# Fitting a minibinder to TtgR

Picture a phenylalanine on a helix, with an arginine beside it and leucines a turn or two along. It belongs to our target, the bacterial transcriptional regulator TtgR, and we approach it with a 75-residue, three-helix binder. Every structure here, and every verdict on whether binding rises, falls or holds, comes from computation rather than measurement.

The target: MDGGFDNVRVLVIAQTLGVTRGSFYWHFNDHADLVSSLIERWRKREVELDRALQLDATEDPKADLEHLLEAALAHAGADLENMRFELALRGLGRRDPVVAKMLVEVDAARMALFEDKFLRLTDDPKTAEELAVLFYLAIVGSYQALSRPTSPPQAKDYLKGIITDYLIRRQVKT

The starting binder: SSLADLLERFFMLLFIAEEEGLGEAVEEAGEEILEAIKEARGRPDPAEYIEEALEEQIAFLKEALEEAEEEEAAQ

Computed backbone of the complex, before any changes:
Amino acid sequence: MDGGFDNVRVLVIAQTLGVTRGSFYWHFNDHADLVSSLIERWRKREVELDRALQLDATEDPKADLEHLLEAALAHAGADLENMRFELALRGLGRRDPVVAKMLVEVDAARMALFEDKFLRLTDDPKTAEELAVLFYLAIVGSYQALSRPTSPPQAKDYLKGIITDYLIRRQVKT
Amino acid sequence: SSLADLLERFFMLLFIAEEEGLGEAVEEAGEEILEAIKEARGRPDPAEYIEEALEEQIAFLKEALEEAEEEEAAQ
């Protein structure tokens, strides 16, 4: 890296925009503070998404999980940037223990949500935990597959279809 | 607000570009926004001017990322 993000100019940009806006102030002392601020804002968006999905939850556990998957993979256009940001963040987490800890916390929150939904579907805590792990890994893997500009146009629907079929529909218990 | 949303997107794309080895694009986009901030001070709506500059540099960073992926895929 040529030190672009560590550049004093990036810090000047952030501080100048904070002062210019008045009501929007990012407090950055260095590159690490900027990265931490981006991570915190990303976490807030993930929390808001989780709340929206819980508010839209249905009484049918299968339909609820399909709705969750649709929302998780409906990230296109601007949300493609979020997929790429998460992937870049996970790459950084291999080198930075603060980022790694934040990712563990995000993963734990997402896993708890998925386990609850799969428990409503399966009535078996062990199976629910296993399906939640597979479901989450499939979503994160889908982010990798869908984040490239060369991805086929139908890739999202294909991935959604196989995840729905194998992890949700085949586990139906009503 | 629009400015806060564009600023967040801009810095997110700077982070992505930096992590993907596009340091020259990061430096260029940063310099363009610093210049836009200086220019905005003499204008009647400095926030709108900066928002337009952010949109331009967001598009520039996205294009640079796409070009880098296309070059890698071609190899």

The start is our first running best. Replacements are always in the binder, and the residues they touch belong to the target.

## 1. L7I+E8Q

We begin in the first helix, where L7 rests on the target's L17 and F24, while E8 lies against W26 and forms salt bridges with R41 and R45. With L7I+E8Q, the modelled complex seems more loosely bound. No reliable pose emerges. Glutamine lacks the charge for those bridges, though isoleucine may share the blame.

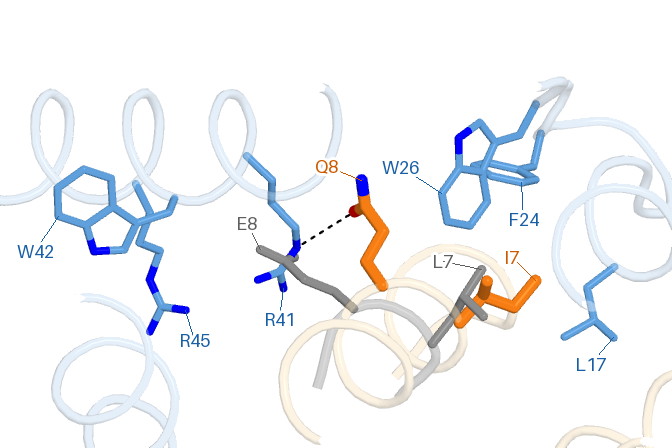
L7I and E8Q near the target's L17, F24, R41 and R45, with old side chains gray, new ones orange and target residues blue. Each close-up shows one of several predicted models, with close polar atoms joined by dashes; a bond that most other predictions lack is treated as absent in the text.

## 2. E8L+I50V+I58L

Besides E8, this design alters I50, which touches the target's L17, and I58, which grazes E81. E8L+I50V+I58L weakens predicted binding. The binder's placement is uncertain, but leucine would leave two target arginines without their acidic partner.

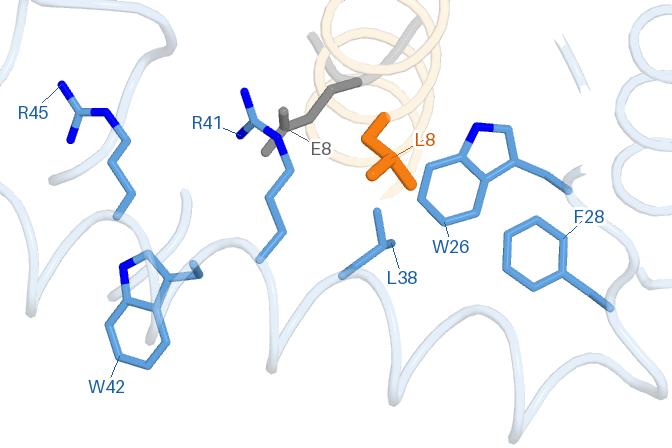
E8L with the target's W26, R41 and R45.

## 3. L14N+L34I

The binder's L14 touches the target's F5, and its L34 touches R9 and I13. We make L14N+L34I, and what follows for predicted binding is no net effect. Asparagine finds no lasting partner, while isoleucine keeps both contacts and adds V12. Perhaps a small loss and gain cancel.

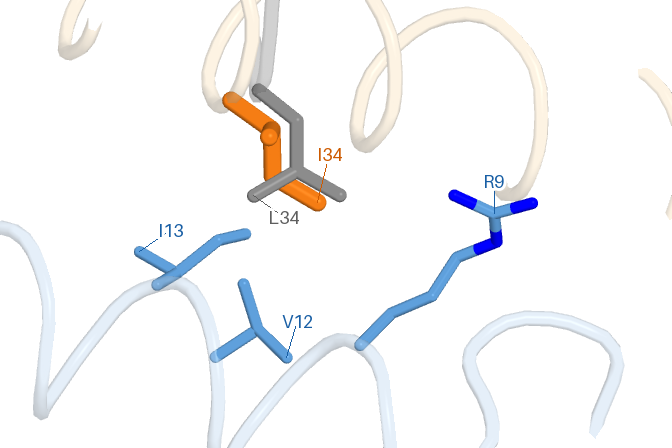
L34I with the target's R9, V12 and I13.

## 4. R9K+F15R+E69F

The binder's R9 pairs with the target's E81. F15 nestles among F5, F85, A88, L89 and L92, and E69 pairs with R84 while touching R148 and P149. Against the target, R9K+F15R+E69F makes for a much worse predicted binder, with no dependable pose. Pushing a charge into the greasy pocket around F15 is the likeliest cost.

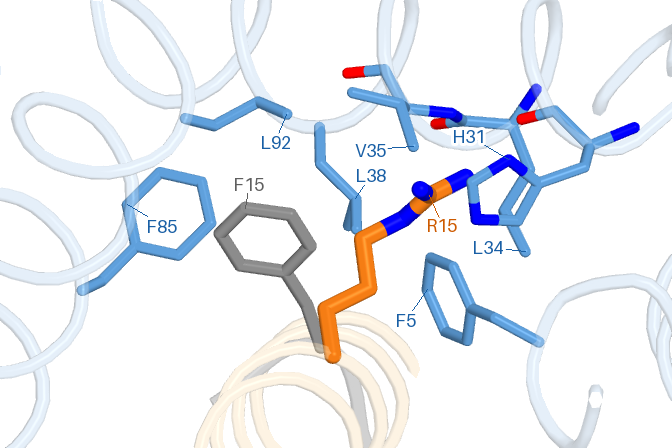
F15R laid onto the earlier design's pose, near the target's F5, L38, F85 and L92.

## 5. F15Y+E20M

We return to F15 in its pocket, together with E20, which pairs with the target's R84. With F15Y+E20M, the modelled complex seems far more loosely bound, and its arrangement is unclear. Burying tyrosine's hydroxyl may be costly, and methionine cannot keep the salt bridge.

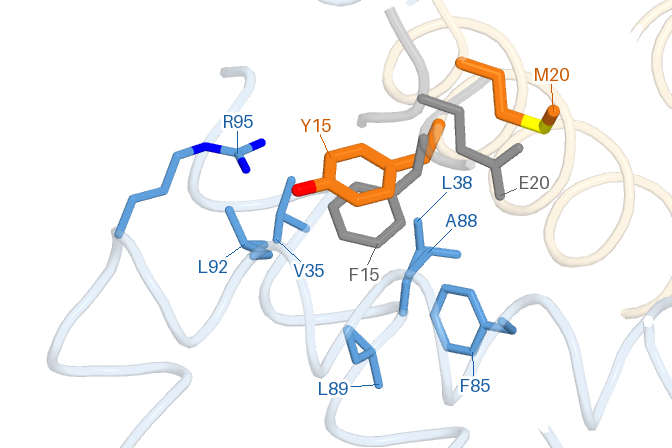
F15Y and E20M with the target's F85, A88, L89, L92 and R95.

## 6. E8D+E24L+R41V

E8 holds the target's two arginines, whereas the binder's E24 and R41 have no regular partners. E8D+E24L+R41V is predicted to weaken binding, and leaves the pose in doubt. Aspartate keeps the charge but may fall short of the arginines. The other replacements could also unsettle the second helix.

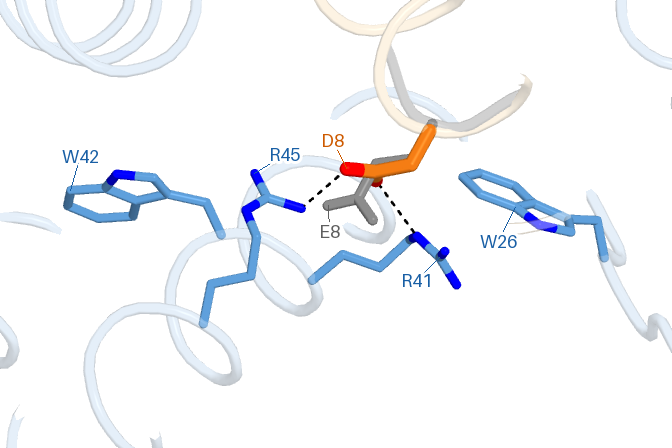
E8D with the target's W26, R41 and R45.

## 7. M12L+E18F+I37L

M12 touches the target's F85. E18 touches F5 and hydrogen-bonds to the backbone of G4, and I37 covers I13, T16 and L17. When we make M12L+E18F+I37L, the predicted result is impaired binding. Phenylalanine cannot make that hydrogen bond, but without a trustworthy pose the cause stays open.

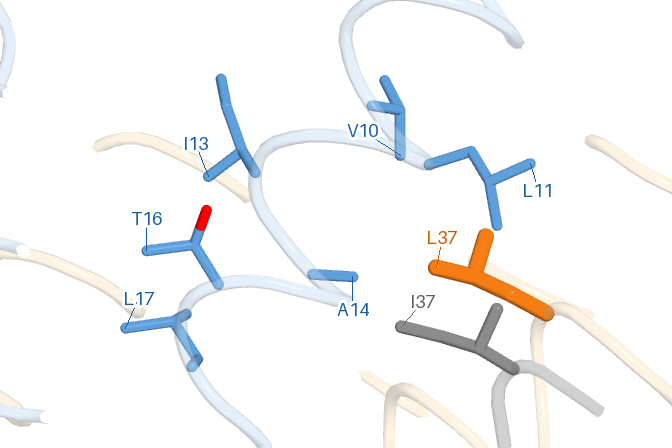
I37L with the target's I13, T16 and L17.

## 8. L3A+F15M+I33F

L3 touches the target's R21, F15 fills its pocket, and I33 touches I13. L3A+F15M+I33F makes for an essentially unchanged binder in the prediction. The pose shifts: alanine lets go, methionine touches F5 and F85, phenylalanine stays on I13, and the binder's E72 reaches P149. The pocket apparently tolerates another nonpolar side chain, at least in this company.

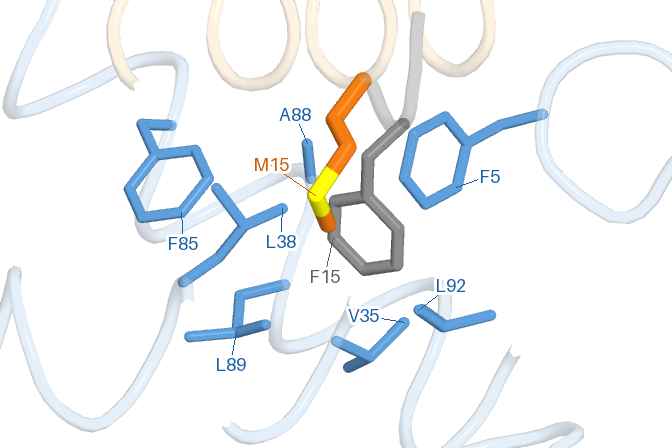
F15M with the target's F5, F85, A88, L89 and L92.

## 9. R9Y+F11Y

The binder's R9 pairs with the target's E81, and F11 sits among I13, A14, W26, L34 and L38. With R9Y+F11Y, the computed complex seems more loosely bound. No clear pose appears. One tyrosine removes a charge pair and the other brings a hydroxyl into oily surroundings, so either could be responsible.

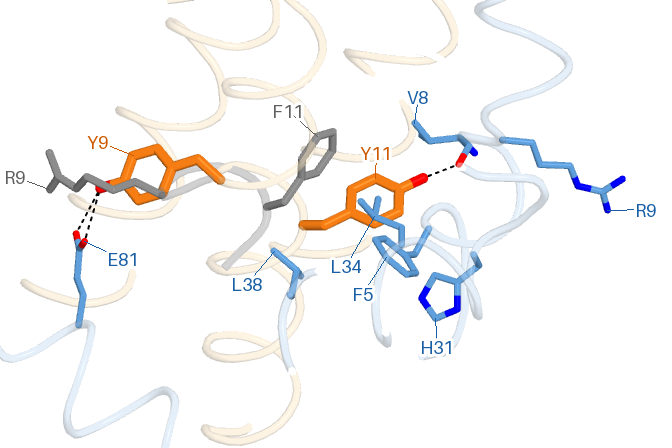
R9Y and F11Y with the target's H31, L34, L38 and E81.

## 10. F15Y+I16Q

Next to the pocket residue F15, I16 lies across the target's R84 and F85. F15Y+I16Q sharply weakens predicted binding, and the binder has no settled placement. Both replacements add polarity around F85. Tyrosine at 15 has now accompanied two large losses, which is suggestive, though it never appears alone.

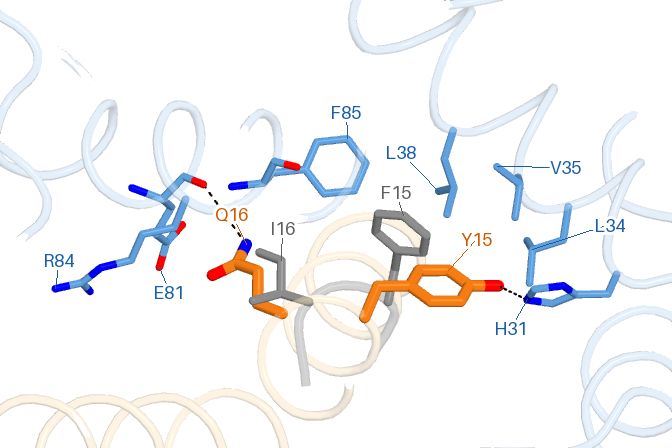
F15Y and I16Q with the target's L38, R84 and F85.

## 11. E8S+R9E+I16L

Here we alter E8 and R9, the binder's links to the target's arginines and E81, along with I16 on R84 and F85. After E8S+R9E+I16L, the prediction is severe impairment, with no credible pose. Serine forfeits two salt bridges, and glutamate would face an acid, probably turning attraction into repulsion.

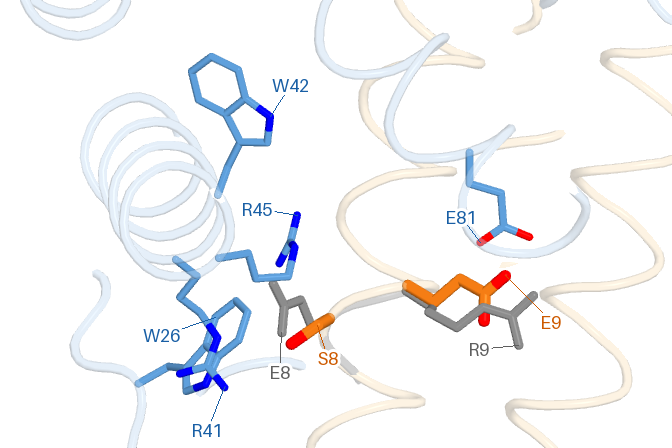
E8S and R9E laid onto the earlier design's pose, with the target's R41, R45 and E81.

## 12. E51L+E69L

In the third helix, E51 brushes the target's R21, and E69 meets R84, R148 and P149. E51L+E69L makes for a binder predicted to hold about as well. Leucine at 51 has no regular contact, while leucine at 69 leans on R84 and P149. Nonpolar contact may make up for the lost salt bridge.

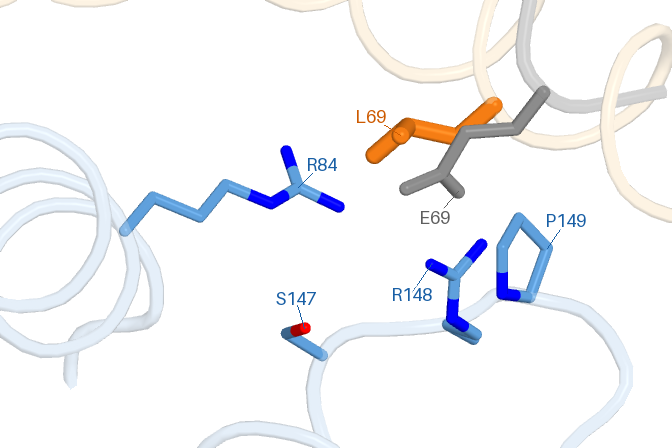
E69L with the target's R84, R148 and P149.

## 13. E19Q+V26Y

E19 touches the target's A88 and pairs with R95, while V26 touches G4. With E19Q+V26Y, the modelled complex seems more tightly bound, and this becomes the running best.

The pose shifts. Glutamine keeps A88 but loses the salt bridge. Tyrosine touches G4 and F5 and hydrogen-bonds to the backbone of F5, and the binder's E18 gains a hydrogen bond to H31. A better grip near the target's N-terminus may explain the gain, though we cannot separate the replacements.

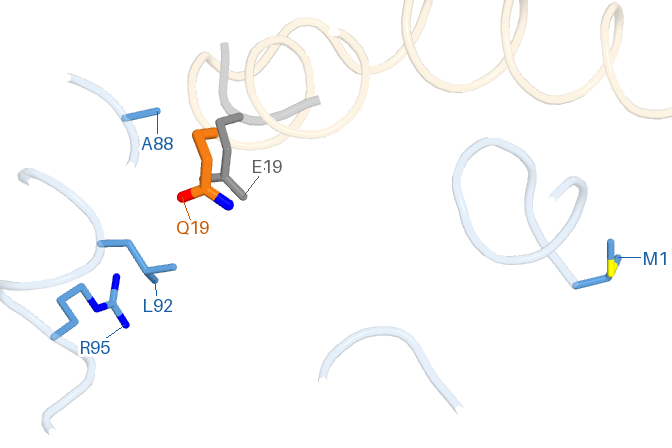
E19Q with the target's A88, L92 and R95.

## 14. I16L+L34I+E66I

In the new running best, I16 touches the target's R84 and F85, the binder's L34 touches N7, and E66 skims R84. I16L+L34I+E66I is expected to weaken binding.

In a shifted pose, the isoleucine at 34 finds R9, V12 and I13, and the one at 66 finds P149. But leucine at 16 loses F85, and the binder's F15 slips off A88, L89 and L92. That loosened pocket plausibly outweighs the additions.

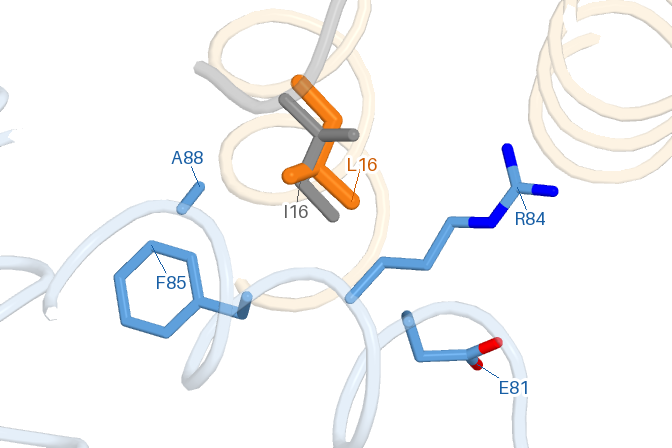
I16L with the target's E81, R84, F85 and A88.

## 15. L13K+E20Y+E31N

L13 rests on the target's E81, E20 pairs with R84, and E31 hardly reaches N7. We make L13K+E20Y+E31N, and predicted binding is heavily impaired.

The pose moves, and asparagine hydrogen-bonds to the target's R9. Lysine still touches E81 but sits close to the positive R84, just as tyrosine gives up the salt bridge there. Charge repulsion is a likely contributor.

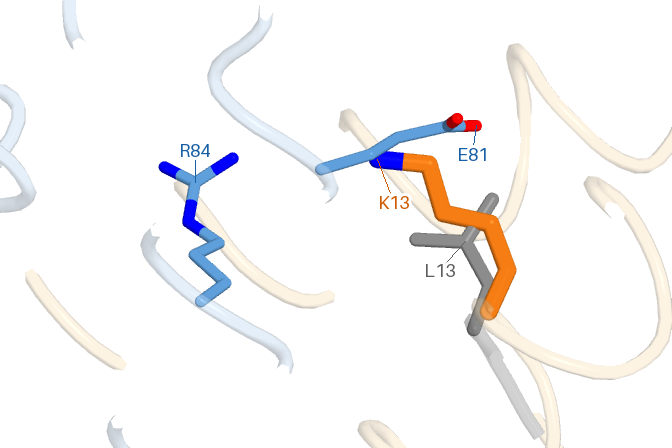
L13K with the target's E81 and R84.

## 16. A4P+L13N+G30V

A4 touches the target's F24, L13 rests on E81, and G30 just brushes G4 and N7. A4P+L13N+G30V makes for a better predicted binder, and we carry it forward as the running best.

Proline has no lasting contact, asparagine hydrogen-bonds to E81, and valine settles on the target's R9. As the pose shifts, the binder's F11 gains I13 and A14, while E20 loses its salt bridge. Asparagine may suit this spot because it engages the acid without bringing a charge near R84. Valine also favors a helix more than glycine does, so the credit could be shared.

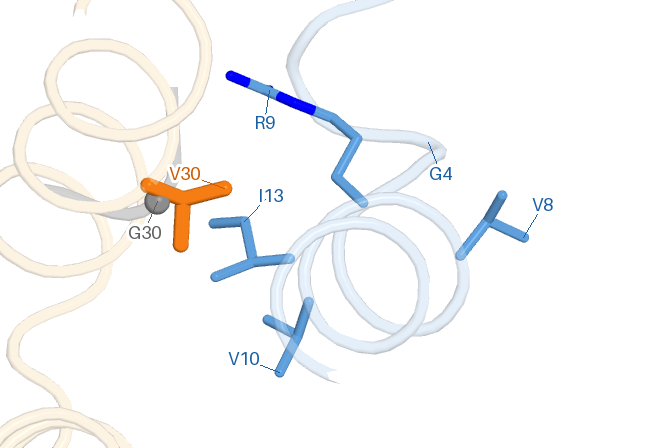
G30V with the target's G4, R9, V10 and I13.

## 17. R9L+I16L

The binder's R9 lies against the target's E81 and pairs with it, and I16 touches R84 and F85. With R9L+I16L, the modelled complex seems far more loosely bound.

Leucine at 9 hardly reaches E81, and leucine at 16 again loses F85. The binder's F15 and Q19 both leave A88. A broken salt bridge and poorer packing probably add up.

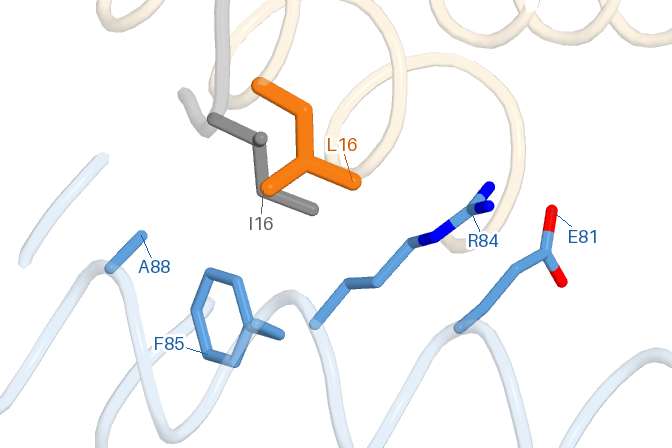
I16L with the target's E81, R84, F85 and A88.

## What TtgR asks of a binder

The overall best is design 16, carrying A4P+L13N+E19Q+V26Y+G30V. It is predicted to bind far better than the start, through a confidently modelled interface.

Its sequence: SSLPDLLERFFMNLFIAEQEGLGEAYEEAVEEILEAIKEARGRPDPAEYIEEALEEQIAFLKEALEEAEEEEAAQ

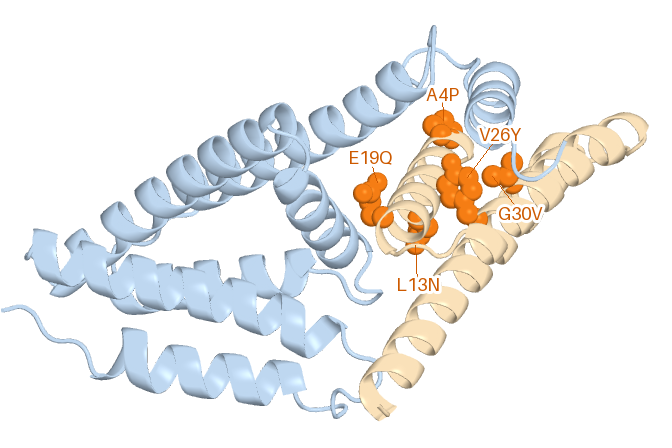
The whole final complex, with the target pale blue, the binder pale orange and side chains that differ from the start as orange spheres.

Since replacements always came in groups, we read these preferences as patterns. The predictions favor a nonpolar core on the binder's first helix: F11 against the target's I13, A14, L34 and L38, and F15 among F85, A88, L89 and L92. Methionine can be tolerated at 15, and isoleucine at 16 keeps a contact with F85 that leucine loses.

Beside that core, they favor glutamate at 8 facing the target's R41 and R45, and arginine at 9 and neutral asparagine at 13 facing E81. Glutamine at 19, which now hydrogen-bonds to R95, accompanies a gain. On the second helix, Y26, V30, I33, L34 and I37 supply largely nonpolar cover for the target's stretch from R9 to L17. Position 69 seems more forgiving, accepting glutamate or leucine.

The predictions argue against hydroxyls or charges in the core, against disturbing positions 8, 9 and 16, and against a positive charge at 13, next to the target's R84.